# Designing an antibody against ribosomal protein bL21

The target is large ribosomal subunit protein bL21 from Corynebacterium aurimucosum: MYAIVKTGGKQYKVAEGDLVKVEKIEGEPGSSVALTPVLLVDGATVKSKAADLEKVSVSAEIVEQGKGPKIDILKYKNKTGYKRRLGHRQPVTTLKITGIK

The starting antibody Fv, numbered sequentially along each chain: VH: EVKLQQSGAELVKPGASVKLSCTASGFTVTDYLMHWVKQRPGQGLEWIGRIYPEFDNIKYDPKFQGKATITVDMYSNIAYLRLTSLTSEDTAVYYCGRYNSENGLDLWGAGTTVTVSS VL: DIELTQSPSSVPVTLGESVSISCRSSTSLYQPGVPVSLYWFLQRPGQSPQLLIYYADNRASGVSDRFSGSGSGTDFTLRISRVEAGDFGVYYCLQTSYAPYTFGSGTKLEIK

Predicted complex (target, then binder):
């Protein structure tokens, strides 16, 4: 069984026990989080409509607050052709999925 | 039968170190966050830090960084608090507590009294 | 650091009376998508703390319904109805919304 959840404008595939890095959610490690399901897949059963998902609950726990992978930002100046790499890391929250029901 | 058993009272000299134990019974310590709390005689409660043992995620109050070290032995199911360079300000009762998101900080040890005498 | 200020610092109470204890946070404890991590404890003389309320308004298992919590943001209240002999001691609030986690200054409930 798994769900697709939406948080911070992005979607994530989650199953109970998974560790998932998402867009930052405020909270300390150990805090509970309710995630909004947009799809539930349980064997042959698929729930995708809002009315069907109202009874679906996806729970998670914050494990860690940190920064995501370093990304390269490419810039050009005055068509000189040289490139400059900028290190940037987005704030992320690591979640442990505690239940889908 | 669910409990936290803390080690016995300690009488120690200034400058020494001490290691306090908190043994979990009836549950597995890796299923919880473990907290340590200080209470000086006649005073309020002061948070020292906590550990998330499954992920080895440790957080201290900055006032205790360098003073306190929190560890867990998952094999023996024991949480530890080590205090170093003891002074009279470290004379207190030290509590351990378990926490999770479903029940909060619902179980506490009886506390260990540390007395630092000059 | 978030300061939790409790009031009153002590309150004499007659058995059977009701009492309210305040905990005020220097900063809002609200966090979107996360329950308010504000807790209430009772510490009876010579004992370890006992959890009464978690997430501002949830009673811990085995805690009498005479205890109720309320509040949000910066202002939180613990209400104790029909005070009994076992209710005397010091009450503490705790926040775990932001590290370092901080306890309130304490409120002593004592016999009038």
């Amino acid at each position: 069984m798994y769900a697709i959840v939406k948080t911070g404008g992005k979607q994530y595939k989650v199953a109970e026990g998974d560790l998932v890095k998402v867009e930052k959610i405020e909270g300390e490690p150990g805090s509970s989080v309710a995630l909004t399901p947009v799809l539930l897949v349980d064997g042959a059963t698929v729930k995708s409509k809002a009315a069907d998902l109202e009874k679906v609950s996806v729970s998670a726990e914050i494990v860690e607050q940190g920064k995501g992978p370093k990304i390269d930002i490419l810039k050009y100046k005055n068509k000189t052709g040289y490139k400059r790499r900028l290190g940037h890391r987005q704030p992320v929250t690591t979640l442990k999925i505690t239940g889908i029901k | 039968e669910v409990k936290l058993q803390q080690s016995g009272a300690e009488l120690v000299k200034p400058g020494a170190s001490v290691k306090l134990s908190c043994t979990a019974s009836g549950f597995t310590v890796t299923d919880y966050l473990m907290h340590w709390v200080k209470q000086r005689p006649g005073q309020g409660l002061e948070w020292i830090g906590r550990i998330y043992p499954e992920f080895d995620n440790i957080k201290y109050d900055p006032k205790f960084q360098g003073k306190a070290t929190i560890t867990v032995d998952m094999y023996s199911n024991i949480a530890y608090l080590r205090l170093t360079s003891l002074t009279s300000e470290d004379t207190a009762v030290y509590y351990c507590g378990r926490y999770n998101s479903e029940n909060g900080l619902d179980l506490w040890g009886a506390g260990t009294t540390v007395t630092v005498s000059s | 650091d978030i300061e939790l200020t409790q009031s009153p610092s002590s309150v004499p109470v007659t058995l059977g009376e009701s009492v309210s204890i305040s905990c005020r946070s220097s900063t809002s404890l609200y966090q979107p998508g996360v329950p308010v991590s504000l807790y209430w404890f009772l510490q009876r003389p010579g004992q370890s703390p006992q959890l009464l309320i978690y997430y501002a308004d949830n009673r811990a298992s085995g805690v009498s319904d005479r205890f109720s919590g309320s509040g949000s943001g910066t202002d939180f209240t613990l209400r104790i109805s029909r005070v009994e002999a076992g209710d005397f001691g010091v009450y503490y609030c705790l926040q775990t919304s932001y590290a370092p986690y901080t306890f309130g200054s304490g409120t002593k409930l004592e016999i009038k």

All structures and binding effects here, however plausible, are computed predictions rather than measurements.

## Around the target's E26, E28 and V63

The first variant pairs heavy-chain N100T with light-chain Q31K, and predicted binding is far weaker than for the starting design. N100 has no steady contact, while Q31 rests against the target's E26. Lysine might seem a natural partner for that glutamate, yet the model cannot place this variant confidently, and either change could be responsible.

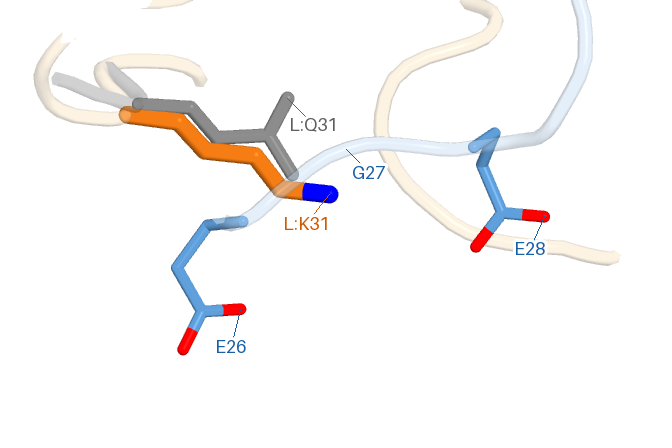
Light-chain Q31K, with the old side chain in gray, the new one in orange and target residues E26, G27 and E28 in blue. Throughout, dashed lines are the polar contacts of just the one model drawn; the text goes by what most predictions agree on, which may be fewer bonds.

Heavy-chain F55Y with light-chain Y101A also ranks far lower. F55 lies on the target's nonpolar L19 and V63, while Y101 packs against and hydrogen-bonds to target E28. Adding a hydroxyl to the first and stripping the ring from the second plausibly disturbs both patches, and no reliable complex emerges.

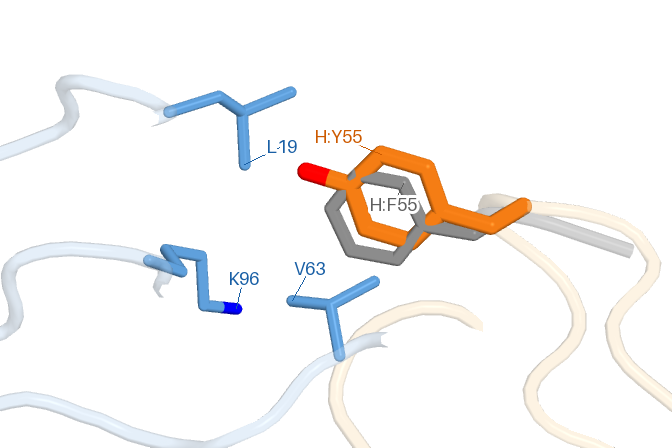
Heavy-chain F55Y, laid onto the earlier pose, beside target L19, V63 and K96.

## CDR-L1 and the heavy-chain loops

With light-chain G33R, predicted affinity increases. The glycine only grazes the target's S32, V33 and A34, whereas arginine reaches out to hydrogen-bond with target T7 and lie along I25. Its long stem and polar tip seem to suit this mixed surface, and neighboring light-chain V34 gains contact with target S31. This becomes the best design so far.

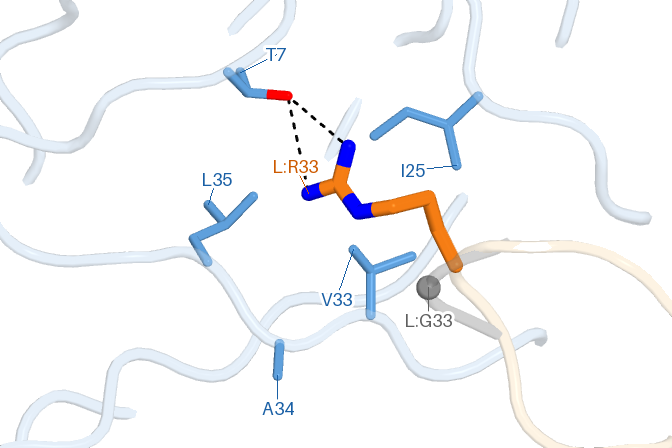
Light-chain G33R among target T7, I25, V33, A34 and L35.

Combining heavy-chain S101V with light-chain Y101D makes the antibody far less likely to bind, by the model. S101 sits against the target's S32 and E61, hydrogen-bonding to the latter, which valine's side chain cannot do. Aspartate replaces the ring on target E28 with a like charge. Either could explain why the pose becomes uncertain.

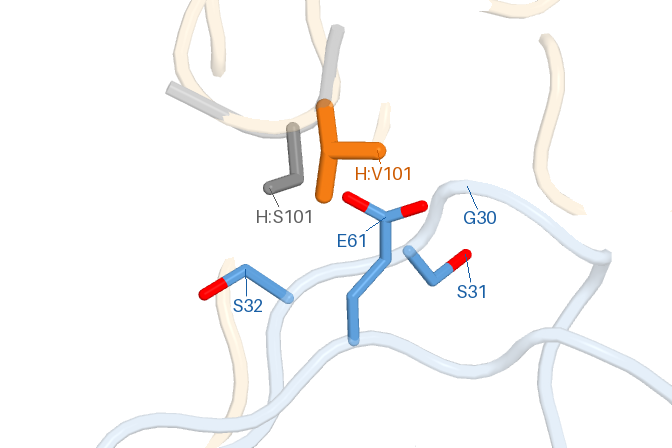
Heavy-chain S101V, laid onto the earlier pose, near target S31, S32 and E61.

Light-chain S37Q leaves predicted binding about the same. Serine and glutamine both merely brush the target's S31, so the extra length appears to add little, and light-chain P35 loses its contact with target S32. The serine stays.

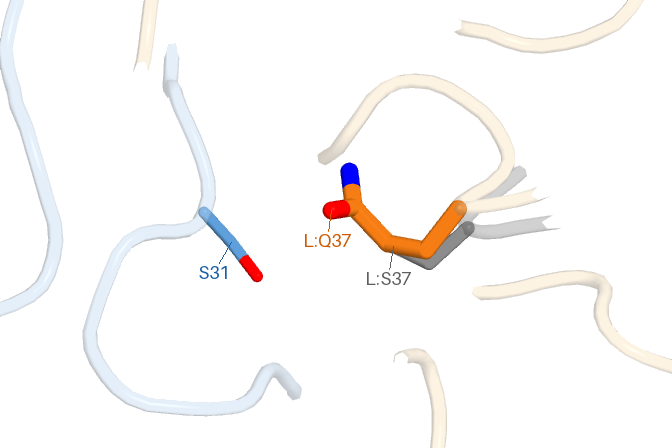
Light-chain S37Q beside target S31.

Predicted affinity decreases sharply with heavy-chain L33I and light-chain R33S. The leucine packs on the target's G30, and isoleucine moves its branch closer to the backbone. Serine is probably too short to reach target T7 and I25 as arginine does. With no dependable pose, the two effects cannot be separated.

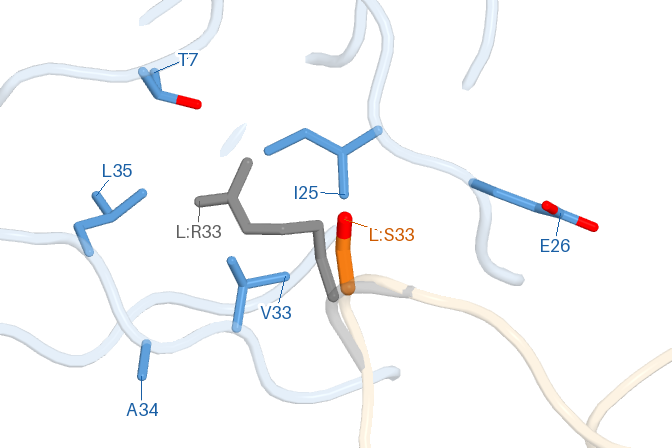
Light-chain R33S near target T7, I25 and A34.

Heavy-chain F55H, on its own, ranks far lower. The phenyl ring covering the target's L19 and V63 becomes smaller and more polar, and the model no longer settles on a binding mode. Together with the tyrosine variant, this suggests the patch prefers a purely nonpolar ring.

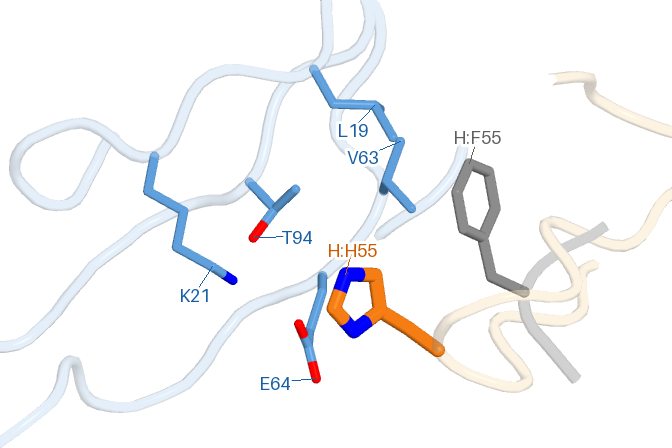
Heavy-chain F55H near target L19, K21, V63 and E64.

Light-chain R33N and V34T together give much weaker predicted binding. Asparagine lacks arginine's reach toward the target's T7 and I25, and threonine adds a hydroxyl where valine meets target S31. The complex becomes uncertain, which lost reach alone does not explain, since the starting design manages with glycine at light-chain position 33.

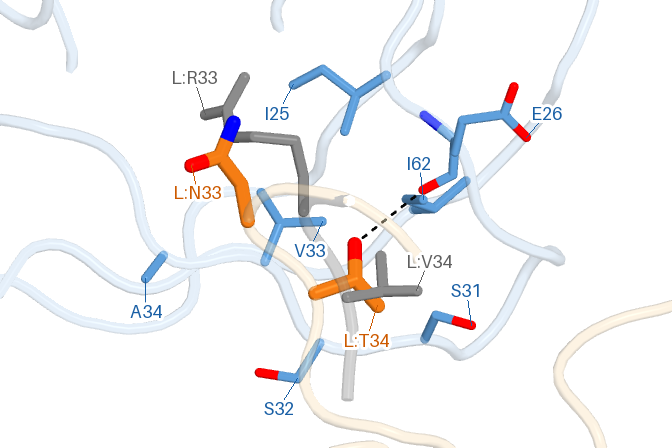
Light-chain R33N and V34T near target I25, S31, S32 and A34.

After heavy-chain L33V alone, the antibody is far less likely to bind, by the model, and has no convincing placement. Leucine's contact with the target's G30 looks modest, but glycine has no side chain, so a partner must reach its backbone. Valine, like isoleucine, branches early and may fit that surface poorly.

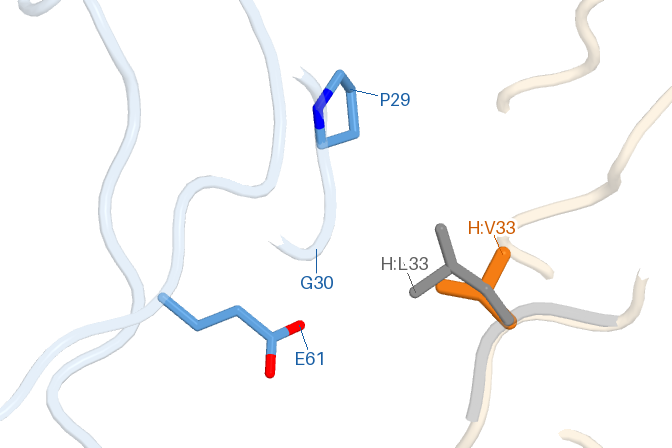
Heavy-chain L33V, laid onto the earlier pose, beside target P29, G30 and E61.

## CDR-H3 and the light-chain loops

The next variant joins heavy-chain S101A to light-chain T96R, and predicted binding is stronger. Alanine gives up serine's hydrogen bond to the target's E61 and only skims G30 and S32. Threonine hardly meets target E28, but arginine hydrogen-bonds to the backbone of target P29 and to S31. Those bonds may outweigh the loss, though neither change is tested alone. Both are carried forward.

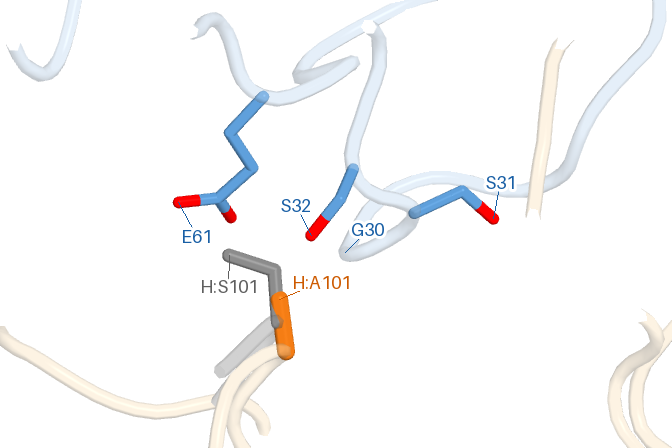
Heavy-chain S101A near target G30, S31, S32 and E61.

Heavy-chain Y99D with light-chain Y101D ranks far below the best design so far. The tyrosines lie on the target's G30 and E28, respectively. Aspartates remove both rings and bring negative charge toward an acidic loop, a likely reason the model finds no trustworthy arrangement.

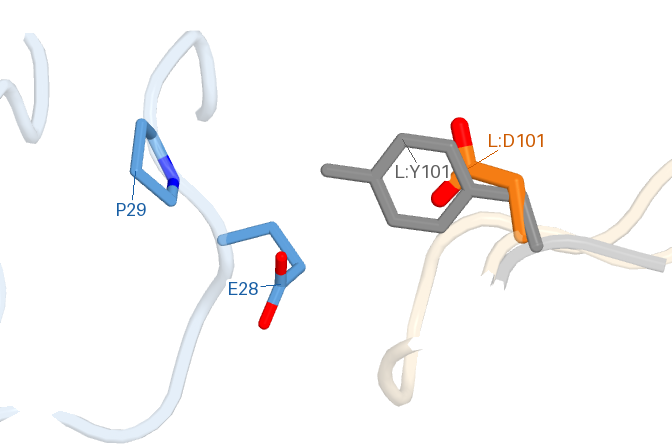
Light-chain Y101D, laid onto the earlier pose, beside target E28 and P29.

Predicted affinity decreases with light-chain Q31H and R33Y. Histidine keeps glutamine's contact with the target's E26 and adds G27. Tyrosine still packs on target I25 but lacks arginine's hydrogen bond to T7, and light-chain Y98 loses its hold on target E26. The added packing apparently fails to make up for the missing hydrogen bonds.

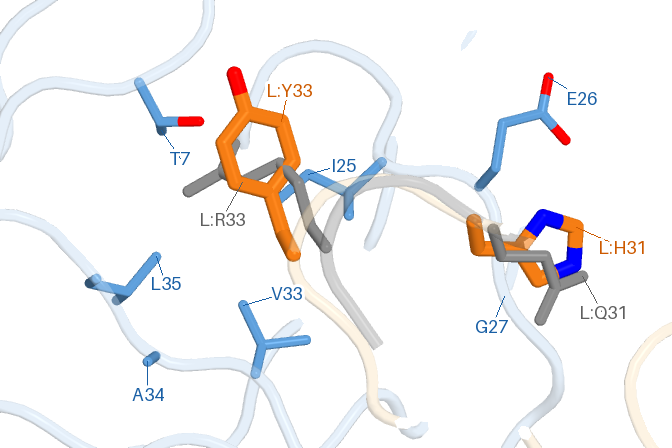
Light-chain R33Y and Q31H near target T7, I25, E26 and G27.

For heavy-chain A101E with light-chain R96K, predicted binding is much weaker. Glutamate puts bulk and negative charge near the target's E61, where alanine takes little room. Lysine keeps the positive charge but lacks the broad tip with which arginine bonds to target P29 and S31. No confident structure is available to show which matters more.

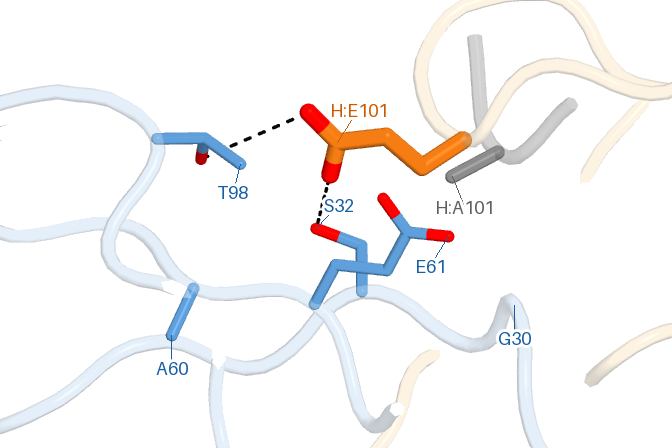
Heavy-chain A101E near target G30, S32 and E61.

Heavy-chain Y99H with light-chain Y55W ranks higher. Histidine loosens tyrosine's contact with the target's G30, while tryptophan packs against target S32, which the old tyrosine scarcely reaches. Heavy-chain L33 loses packing on target P29, as does light-chain Y98 on E26. The larger ring may drive the gain, but the contacts do not fully explain it. Both changes join the best design so far.

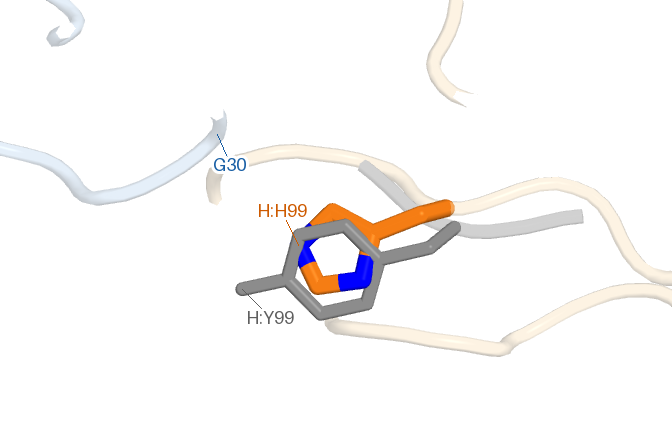
Heavy-chain Y99H beside target G30.

## CDR-H2 and CDR-L3

With heavy-chain Y52W and light-chain Y98F, predicted affinity decreases steeply. Y52 packs on the target's E61 and V63 and hydrogen-bonds to E61. Tryptophan spreads onto target P29, G30 and I62 but loses that bond, just as phenylalanine loses Y98's bond to target E26. Heavy-chain F55 gains contact with target K96, yet heavy-chain R50's salt bridge to target E28 and light-chain R33's bond to the target's A34 backbone disappear. Broader packing again seems a poor substitute for polar pairing.

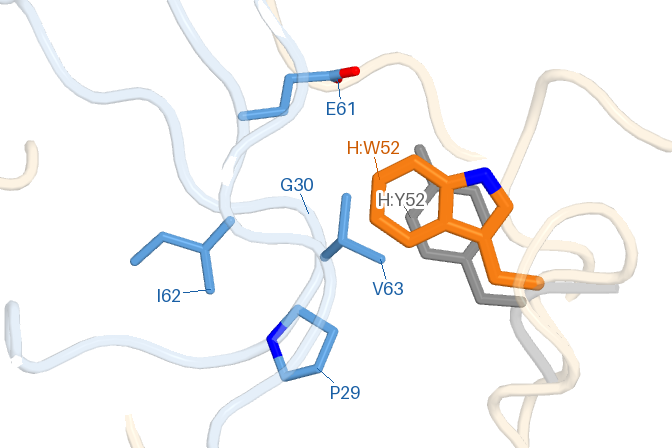
Heavy-chain Y52W against target P29, G30, E61, I62 and V63.

Heavy-chain R50N with light-chain Y98F is less likely to bind, by the model. R50 pairs with the target's E28 and packs on P29, and Y98 bonds to target E26, but neither replacement holds a steady contact. Heavy-chain K59 takes over the salt bridge and heavy-chain L33 and H99 gain packing, perhaps cushioning the loss. However, heavy-chain A101 and light-chain Q31 and R33 also shed contacts.

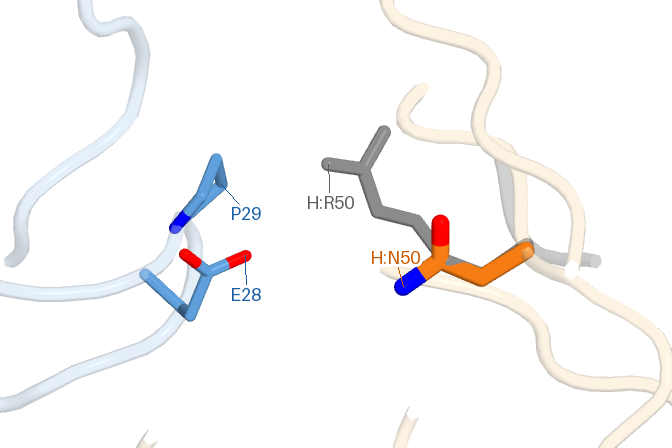
Heavy-chain R50N beside target E28 and P29.

## The whole interface

The best design overall carries heavy-chain Y99H and S101A with light-chain G33R, Y55W and T96R. It ranks far higher than the start, with a moderately confident predicted interface.

Its sequence is: VH: EVKLQQSGAELVKPGASVKLSCTASGFTVTDYLMHWVKQRPGQGLEWIGRIYPEFDNIKYDPKFQGKATITVDMYSNIAYLRLTSLTSEDTAVYYCGRHNAENGLDLWGAGTTVTVSS VL: DIELTQSPSSVPVTLGESVSISCRSSTSLYQPRVPVSLYWFLQRPGQSPQLLIYWADNRASGVSDRFSGSGSGTDFTLRISRVEAGDFGVYYCLQRSYAPYTFGSGTKLEIK

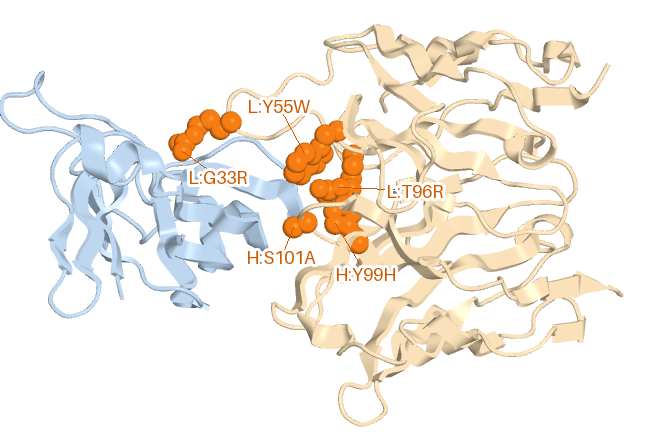
The final complex, with the target pale blue, the antibody pale orange and the side chains that differ from the start as orange spheres.

## What bL21 wants from a binder

Along the target's I25 to S32 stretch, the predictions favor long hydrogen-bond donors and aromatic rings. Light-chain R33 spans target T7, I25 and A34, while light-chain R96 bonds to the target's P29 and G30 backbone and to S31. Heavy-chain R50 and light-chain Y101 hold target E28, and light-chain Q31 and Y98 meet target E26. Light-chain V34, P35 and W55 cover target S31 and S32.

On the neighboring strands, the favored design has a nonpolar ring, heavy-chain F55, over target L19 and V63. Around it, heavy-chain Y52 bonds to target E61, heavy-chain N57 to the target's V63 backbone, and heavy-chain E54 pairs with target K96. The predictions also favor leucine at heavy-chain position 33 and a small residue at heavy-chain position 101.

They disfavor a more polar ring at heavy-chain position 55 and valine at heavy-chain position 33, both tested alone. Paired changes, which are less conclusive, argue against placing acids near target E28 or E61, replacing the interface arginines, or trading tyrosine hydrogen bonds for extra packing.